The binder covers a mostly helical face of a TerB family tellurite resistance protein from Bacteroidales. This surface combines a hydrophobic patch with flanking loops and scattered charges, and the starting design, an 81-residue minibinder, meets it with three helices and an N-terminal loop. Nothing here is measured: all structures and effects on binding are computed.

Target sequence: MNGKLSYSNEDDKCYGATGMAIGLMVFNGEDMLDSMNLDANPGAIMDMRDMFYFNGNPGLSAKSAWQRIKANYGLTVAMLISNVMCRSMVLDRSSVSAEMRQRIYEVVAEEGRESCGLDDDEISRIFNQEYTVLFRVFNHTGVHGIVHDFADTFKRRRIMSRLEILEALRALSTL

Starting binder sequence: MEEFDPKKFFFEMMYKFAKDILKEIEKNPEKFEEEDEREKKRLKREGDEEELKLFEKFYRRLAIFLKYLREKEEREKRKRR

Here is the predicted structure of the unmutated complex.
């Protein structure tokens, strides 16, 4: 169960989603977050905002479109890493195995090549840089406290709005 | 019963974000092409050969991404039938 992406129980789901929300906050992607629902299907626990609302610029070019696509790729990589790190390092109090790290990398590399045309050097740079940052985050004892408190609230409320999520994670900015 | 599938999650994130981009391009493809030609001309005028090569790389990568999205939309339509 340690470090696996499949969820073994409700705590695994809850801490995975909590990790993803923190990963978004760390990489300044919180504008994308709309709500969280613990009772949703595993892939739908985090609901993201409708980007039409913020993409009203009619001057979209190939360069700007690509830059936005690449930024979303980076945020998605961070969310997957954070999911596993939060479950392994905070819930299970264990390290992320080398096998699990490699498994995450293989998924994001395949998707980066297929969806974004990224080469291996670009993919590995993004992954390793984010992994290093997120490892430091989830190794921090103050973050453990924030995660446990968030998880307790999320299990109690089942559904949290954007404002509730941001309020519950505001303490991250003091670390 | 659905387990967490990281490939499915990754696709849903990429698709949800990028459908706005596709809709914006489809609204006015001529304006999209016009902006690209303007940027390309600017880069040639300024003599920035490295940035021009990077611009061409962006164009190819966007084409890959648009193909990926359309193939995925076609699969979703077939599942609903």
């Amino acid at each position: 169960m340690n470090g696996k992406l499949s969820y073994s129980n409700e705590d695994d789901k809850c801490y995975g989603a909590t990790g993803m929300a923190i990963g978004l906050m760390v990489f300044n992607g919180e504008d994308m977050l709309d709500s969280m629902n613990l009772d949703a299907n595993p892939g739908a626990i985090m609901d993201m905002r409708d980007m039409f609302y913020f993409n009203g610029n009619p001057g979209l070019s190939a360069k700007s479109a690509w830059q936005r696509i690449k930024a979303n790729y980076g945020l998605t990589v961070a969310m997957l890493i954070s999911n596993v790190m939060c479950r392994s390092m905070v819930l299970d109090r264990s390290s992320v195995s080398a096998e699990m790290r490699q498994r995450i990398y293989e998924v994001v590399a395949e998707e980066g090549r297929e969806s974004c045309g990224l080469d291996d050097d670009e993919i590995s740079r993004i992954f390793n840089q984010e992994y290093t940052v997120l490892f430091r985050v989830f190794n921090h004892t103050g973050v453990h406290g924030i995660v446990h408190d968030f998880a307790d609230t999320f299990k109690r409320r089942r559904i949290m709005s954007r404002l509730e999520i941001l309020e519950a994670l505001r303490a991250l900015s003091t670390l | 019963m659905e387990e967490f599938d990281p490939k499915k999650f990754f696709f849903e994130m990429m698709y949800k974000f990028a459908k706005d981009i596709l809709k914006e391009i489809e609204k006015n493809p001529e304006k999209f092409e016009e902006e690209d030609e303007r940027e390309k001309k600017r880069l040639k005028r300024e003599g920035d050969e490295e940035e021009l090569k990077l611009f061409e790389k962006f164009y190819r990568r966007l084409a890959i991404f648009l193909k990926y999205l359309r193939e995925k939309e076609e699969r979703e339509k077939r599942k609903r039938r």

Each step mutates the binder and is compared with the parent, the best design up to that point.

## Step 1: positions 2, 9 and 36

Glu2→Arg/Phe9→Arg/Asp36→Glu is predicted to weaken binding greatly, and no reliable complex emerges. In the parent, Phe9 on helix 1 lies against target Met20, Thr76, Met79 and Leu80, a largely nonpolar site that probably suits arginine poorly. Glu2, which touches target Pro42, and Asp36, which hydrogen-bonds to the backbone of target Ala62, change too, so the cause is not isolated.

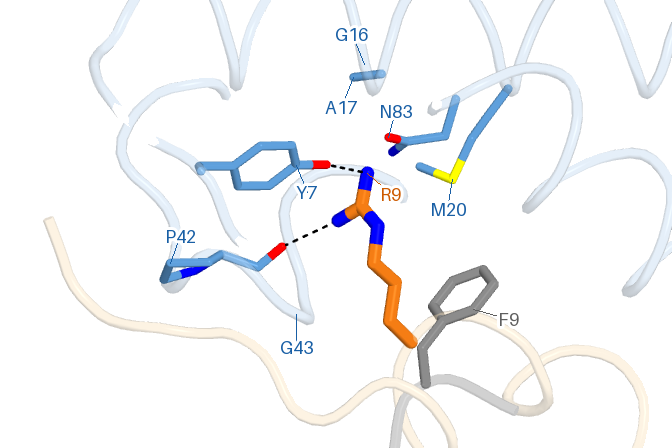
Phe9→Arg near target Met20, Pro42 and Asn83, with the old side chain in gray, the new one in orange and target residues in blue. The close-ups each come from a single predicted structure, whose polar contacts are dashed; the text counts only contacts that most of the models share.

## Step 2: positions 4, 19 and 62

For Phe4→Pro/Lys19→Pro/Leu62→Pro, the predicted effect is strongly negative, and the binder's placement is uncertain. The parent's Phe4 nestles among target Leu5, Tyr7, Pro42, Gly43 and Leu80, and its Leu62 rests on target Ala62 and Ala65. Binder Lys19 has no persistent partner, but prolines there and at position 62 could disrupt helices 1 and 3.

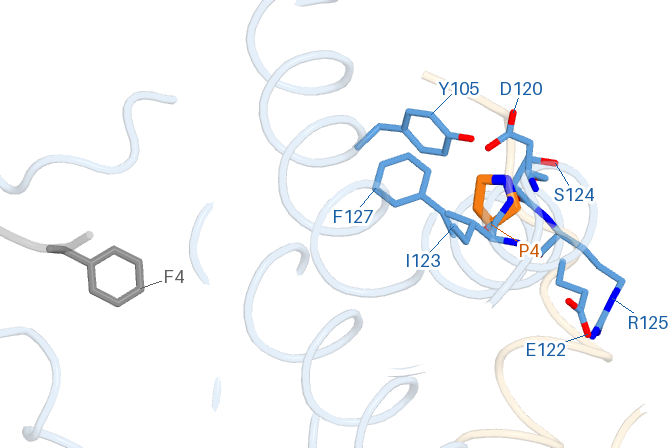
Phe4→Pro, with the variant superposed on the parent's pose and target Tyr105, Ile123 and Phe127 among the residues drawn.

## Step 3: positions 10, 14 and 19

Phe10→Tyr/Met14→His/Lys19→Leu underperforms in silico and yields no dependable pose. In the parent, Phe10 occupies a pocket formed by target Tyr73, Thr76, Val77, Leu80, Val108 and Glu111, while Met14 covers target Asn72 and Tyr73. Making both binder residues more polar may bury groups that find no hydrogen-bond partner.

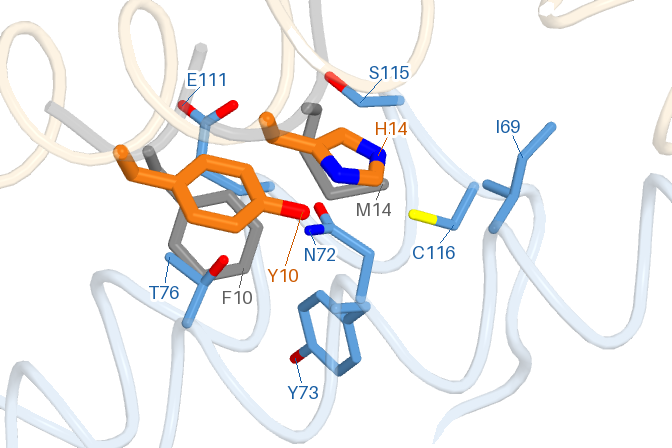
Phe10→Tyr and Met14→His near target Asn72, Tyr73, Thr76 and Glu111.

## Step 4: positions 10, 20 and 32

With Phe10→Asn/Asp20→Ile/Phe32→Val, predicted binding is reduced, and the complex cannot be modelled with confidence. Asparagine is small and polar for the Phe10 pocket, and valine offers less surface than Phe32 of helix 2 presents to target Leu60, Ser61 and Ala62. Isoleucine removes a charge close to target Asp50, but its side chain cannot reproduce the hydrogen bonding of binder Asp20 to the nearby target backbone.

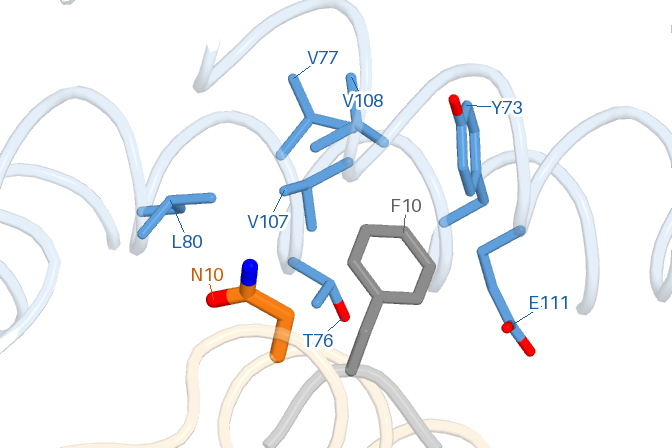
Phe10→Asn among target Tyr73, Val77, Leu80 and Val108.

## Step 5: position 16

Lys16→Arg leaves predicted binding essentially unchanged. Arginine keeps the salt bridge to target Asp47 and the packing on target Met48, though not the hydrogen bond to that methionine's backbone. Either basic residue seems adequate beside this strand, and the parent is retained.

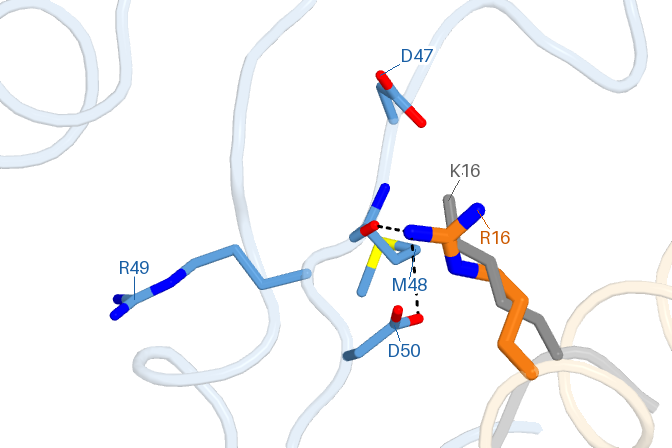
Lys16→Arg beside target Asp47 and Met48.

## Step 6: positions 19, 23 and 39

Lys19→Arg/Lys23→Arg/Glu39→Gln performs about as well as the parent in silico and is not adopted. None of the original residues holds a lasting contact with the target. Binder Arg19 now grazes target Asp50, Gln39 grazes target Ser61, and Arg23 stays clear, suggesting that these positions are peripheral.

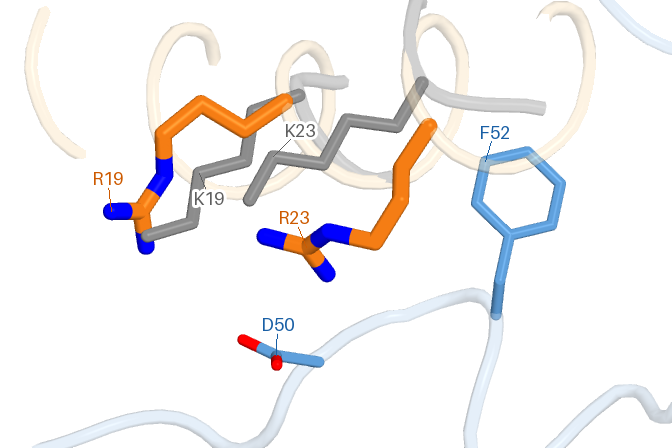
Lys19→Arg and Lys23→Arg near target Asp50 and Phe52.

## Step 7: position 51

The predicted effect of Glu51→Lys is neutral. The charge reversal on helix 3 removes a salt bridge to target Lys63, and the new lysine finds no stable partner. That ion pair apparently contributes little, as is common where water competes for the charges. The parent stays.

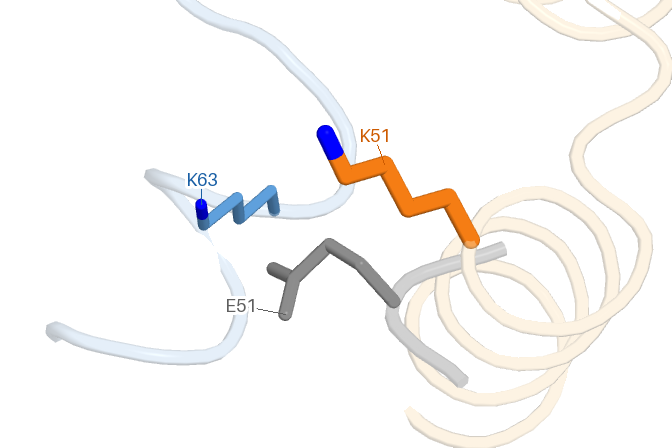
Glu51→Lys near target Lys63.

## Step 8: positions 7, 10 and 65

Lys7→Phe/Phe10→Arg/Phe65→Glu underperforms by a wide margin in silico, with no trustworthy pose. The binder gives up the lysine that pairs with target Glu110. Probably more important, charges replace both the pocket-filling Phe10 and Phe65, which in the parent lies on target Ile69 and Ser115.

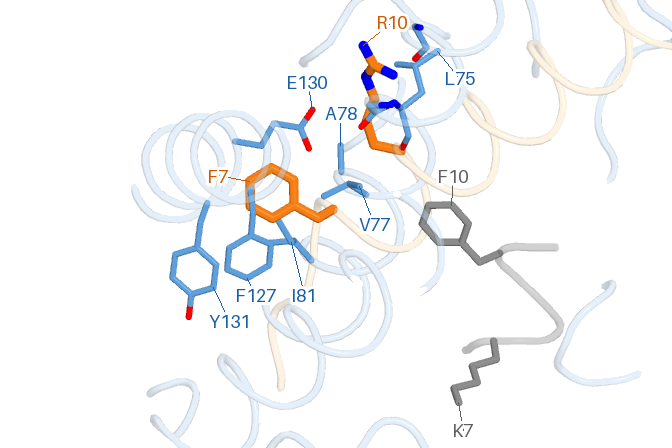
Phe10→Arg and Lys7→Phe, with the variant superposed on the parent's pose and target Leu75, Val77 and Phe127 among the residues drawn.

## Step 9: positions 17, 23 and 24

Phe17→Leu/Lys23→Asp/Glu24→His is predicted to strengthen binding and becomes the parent. On helix 1, Leu17 retains the phenylalanine's contacts with target Ile69 and Asn72 but leaves target Arg68. Where binder Glu24 only brushed a target loop, His24 packs against Pro58 and Leu60 of that loop and hydrogen-bonds to the Pro58 backbone. Binder Asp23 remains out of contact. A better fit at 17 or a firmer hold on the loop could each explain the gain.

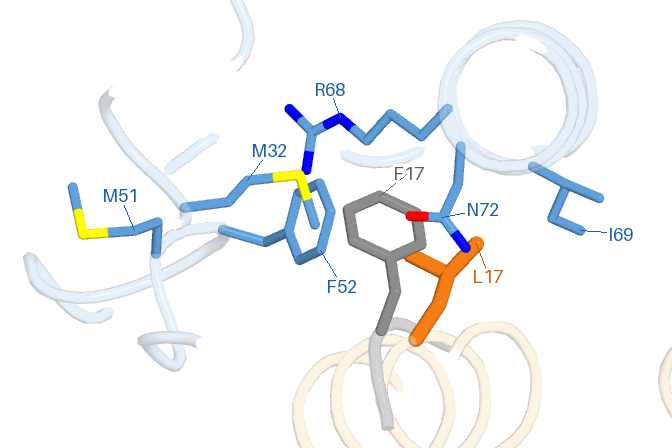
Phe17→Leu near target Arg68, Ile69 and Asn72.

## Step 10: positions 14, 59 and 65

Met14→Ile/Tyr59→Trp/Phe65→Trp has a negative predicted effect. The branched isoleucine only skims target Asn72, on which the flexible methionine packed. Binder Trp59 keeps the contact with target Ala62, and Trp65 stays on target Ile69 while adding packing and a backbone hydrogen bond at target Ser115. Elsewhere, binder Met13 loses target Met79, so looser packing along helix 1 may outweigh those additions.

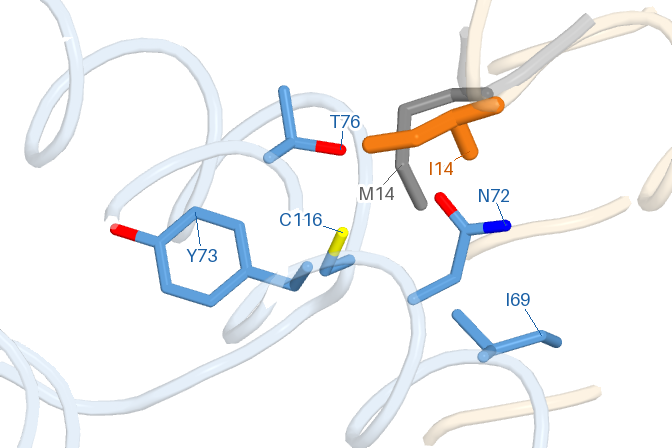
Met14→Ile near target Asn72, Tyr73 and Cys116.

## Step 11: positions 10, 32 and 62

Predicted binding is reduced by Phe10→Met/Phe32→Tyr/Leu62→Gly. Methionine preserves most of the pocket contacts, exchanging target Val77 for Val107. The clearer losses lie around target Ala62: binder Tyr32 leaves it and only brushes target Leu60, while Gly62 has no side chain to reach target Ala62 or Ala65. Glycine may also destabilize helix 3.

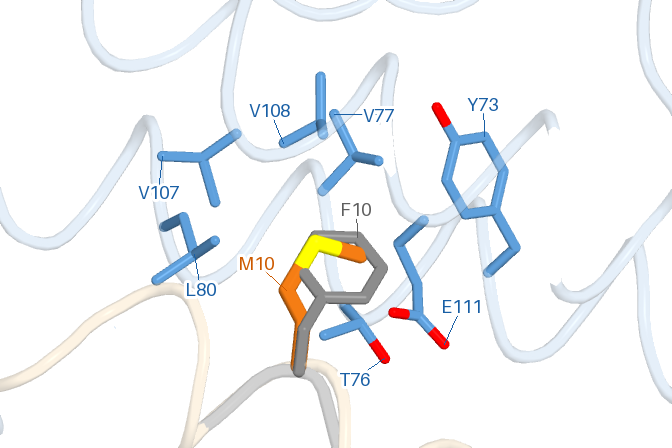
Phe10→Met among target Tyr73, Val77, Leu80 and Val107.

## Step 12: positions 17, 31 and 68

Leu17→Gln/Lys31→Glu/Tyr68→Phe is predicted to weaken binding. Binder Gln17 hydrogen-bonds to target Asn72 and touches target Met51, but loses target Ile69. Phe68 on helix 3 still packs on target Glu114 and Ser115, without the hydroxyl that bonded to target Glu111. Binder position 31 is marginal before and after. Reduced nonpolar packing at 17 is one plausible cause, although the mutations are not separated.

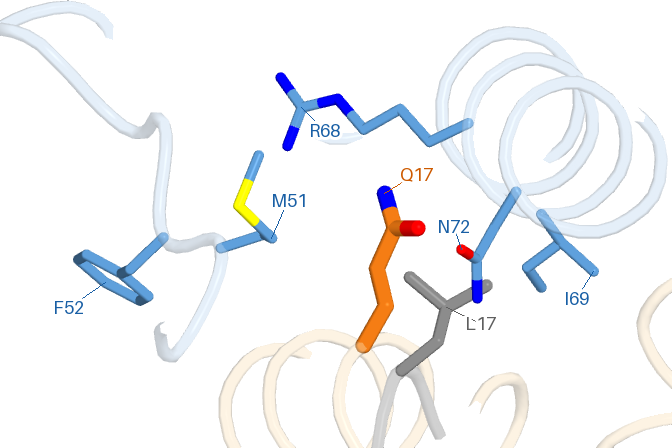
Leu17→Gln near target Met51, Ile69 and Asn72.

## Step 13: position 18

Ala18→Asn outperforms the parent in silico and replaces it. Alanine made no sustained contact, whereas asparagine packs on target Ile69 and Asn72 and hydrogen-bonds to the latter. Neighboring binder Leu17 shifts from target Ile69 toward target Met32 and Met48, and a backbone hydrogen bond to target Asn72 passes from binder Met13 to Leu17. The benefit belongs to this single mutation, probably because it supplies a polar partner while leaving the leucine available for nonpolar packing.

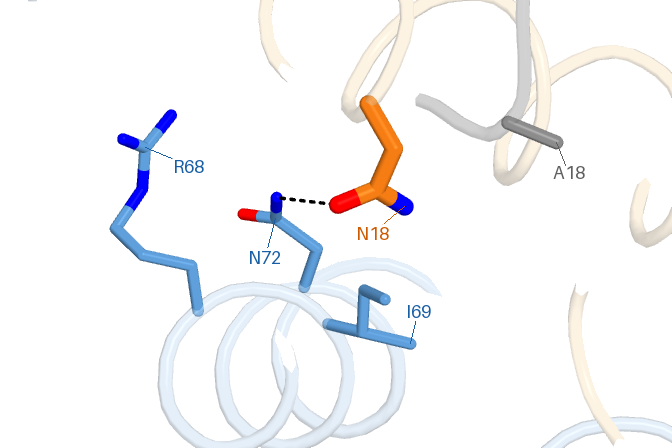
Ala18→Asn beside target Arg68, Ile69 and Asn72, with the old binder superposed on the new pose.

## Step 14: position 68

With Tyr68→Trp, predicted binding is about the same, and the parent is kept. Tryptophan covers target Glu114 and Ser115 as tyrosine does but lacks the hydrogen bond to target Glu111. That bond appears dispensable, at least with a larger ring in place, which cautions against blaming its loss for step 12.

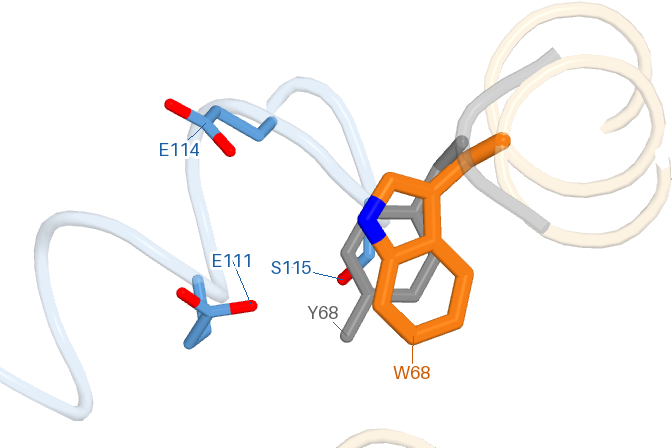
Tyr68→Trp beside target Glu111, Glu114 and Ser115.

## Step 15: positions 7, 16 and 58

Lys7→His/Lys16→Gln/Phe58→Ser has a positive predicted effect and is carried forward. Binder His7 trades the salt bridge with target Glu110 for packing on target Val107, Glu110 and Glu111, plus a hydrogen bond to Glu111. Gln16 gives up the salt bridge to target Asp47 but packs on target Met48 and bonds to its backbone. Ser58 loses target Ala62 yet still touches target Lys63 and Trp66, while binder Arg61 and Ile64 gain contacts with target Leu118 and Cys116, respectively. The smaller serine may let helix 3 settle closer, though no one mutation can be credited.

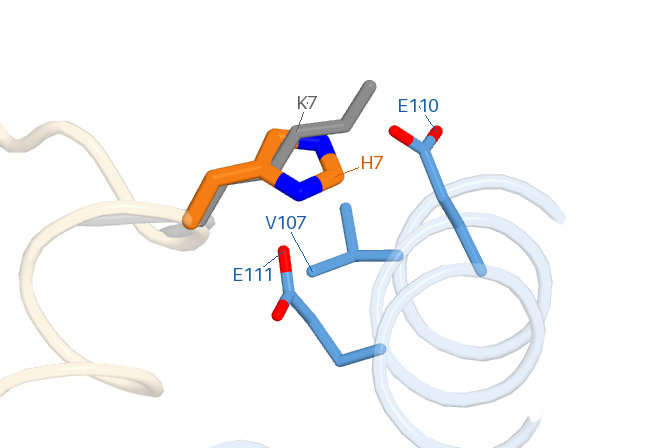
Lys7→His beside target Val107, Glu110 and Glu111.

## Step 16: positions 24, 35 and 77

His24→Glu/Glu35→Tyr/Lys77→Arg makes no appreciable difference to predicted binding and is not retained. Binder Glu24 keeps target Leu60 and adds target Phe54, Tyr35 packs along target Gly59, Leu60 and Ser61 where glutamate only grazed the loop, and binder position 77 stays out of contact. The contacts do not explain why the added packing brings no gain.

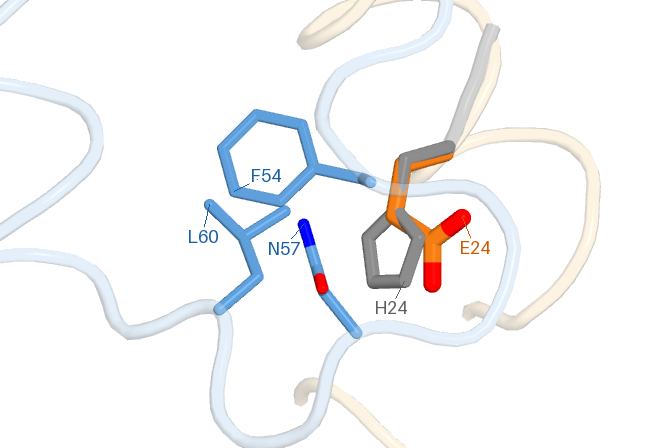
His24→Glu near target Phe54, Asn57 and Leu60.

## What the predictions favor

The best design is that of step 15, carrying Lys7→His/Lys16→Gln/Phe17→Leu/Ala18→Asn/Lys23→Asp/Glu24→His/Phe58→Ser. It far outperforms the starting binder in silico, and its interface is modelled with confidence.

Final binder sequence: MEEFDPHKFFFEMMYQLNKDILDHIEKNPEKFEEEDEREKKRLKREGDEEELKLFEKSYRRLAIFLKYLREKEEREKRKRR

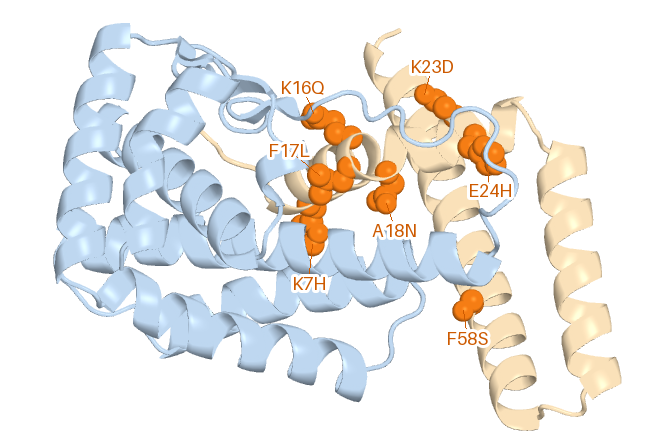
The final complex, with the target in pale blue, the binder in pale orange and side chains that differ from the start as orange spheres.

The predictions favor a hydrophobic core of binder Phe4, Phe9, Phe10 and Met13 over the patch around target Thr76, Met79 and Leu80. Beside it, target Asn72 is well served by Met14, a nonpolar Leu17 and a hydrogen-bonding Asn18, the only improvement traced to one mutation. Binder Phe32 and Leu62 cover the region around target Ala62, Phe65 rests on target Ile69, and position 68 accepts tyrosine or tryptophan.

At the edges, neutral polar residues such as binder His7 and Gln16 can replace salt-bridging lysines, and the charge at binder position 51 matters little. Binder Arg61 keeps its salt bridge to target Glu122, but its importance is untested. The predictions disfavor charged or small polar residues in place of the core phenylalanines, proline or glycine within the helices, and loss of packing around target Ala62, although each warning rests on mutations made in combination.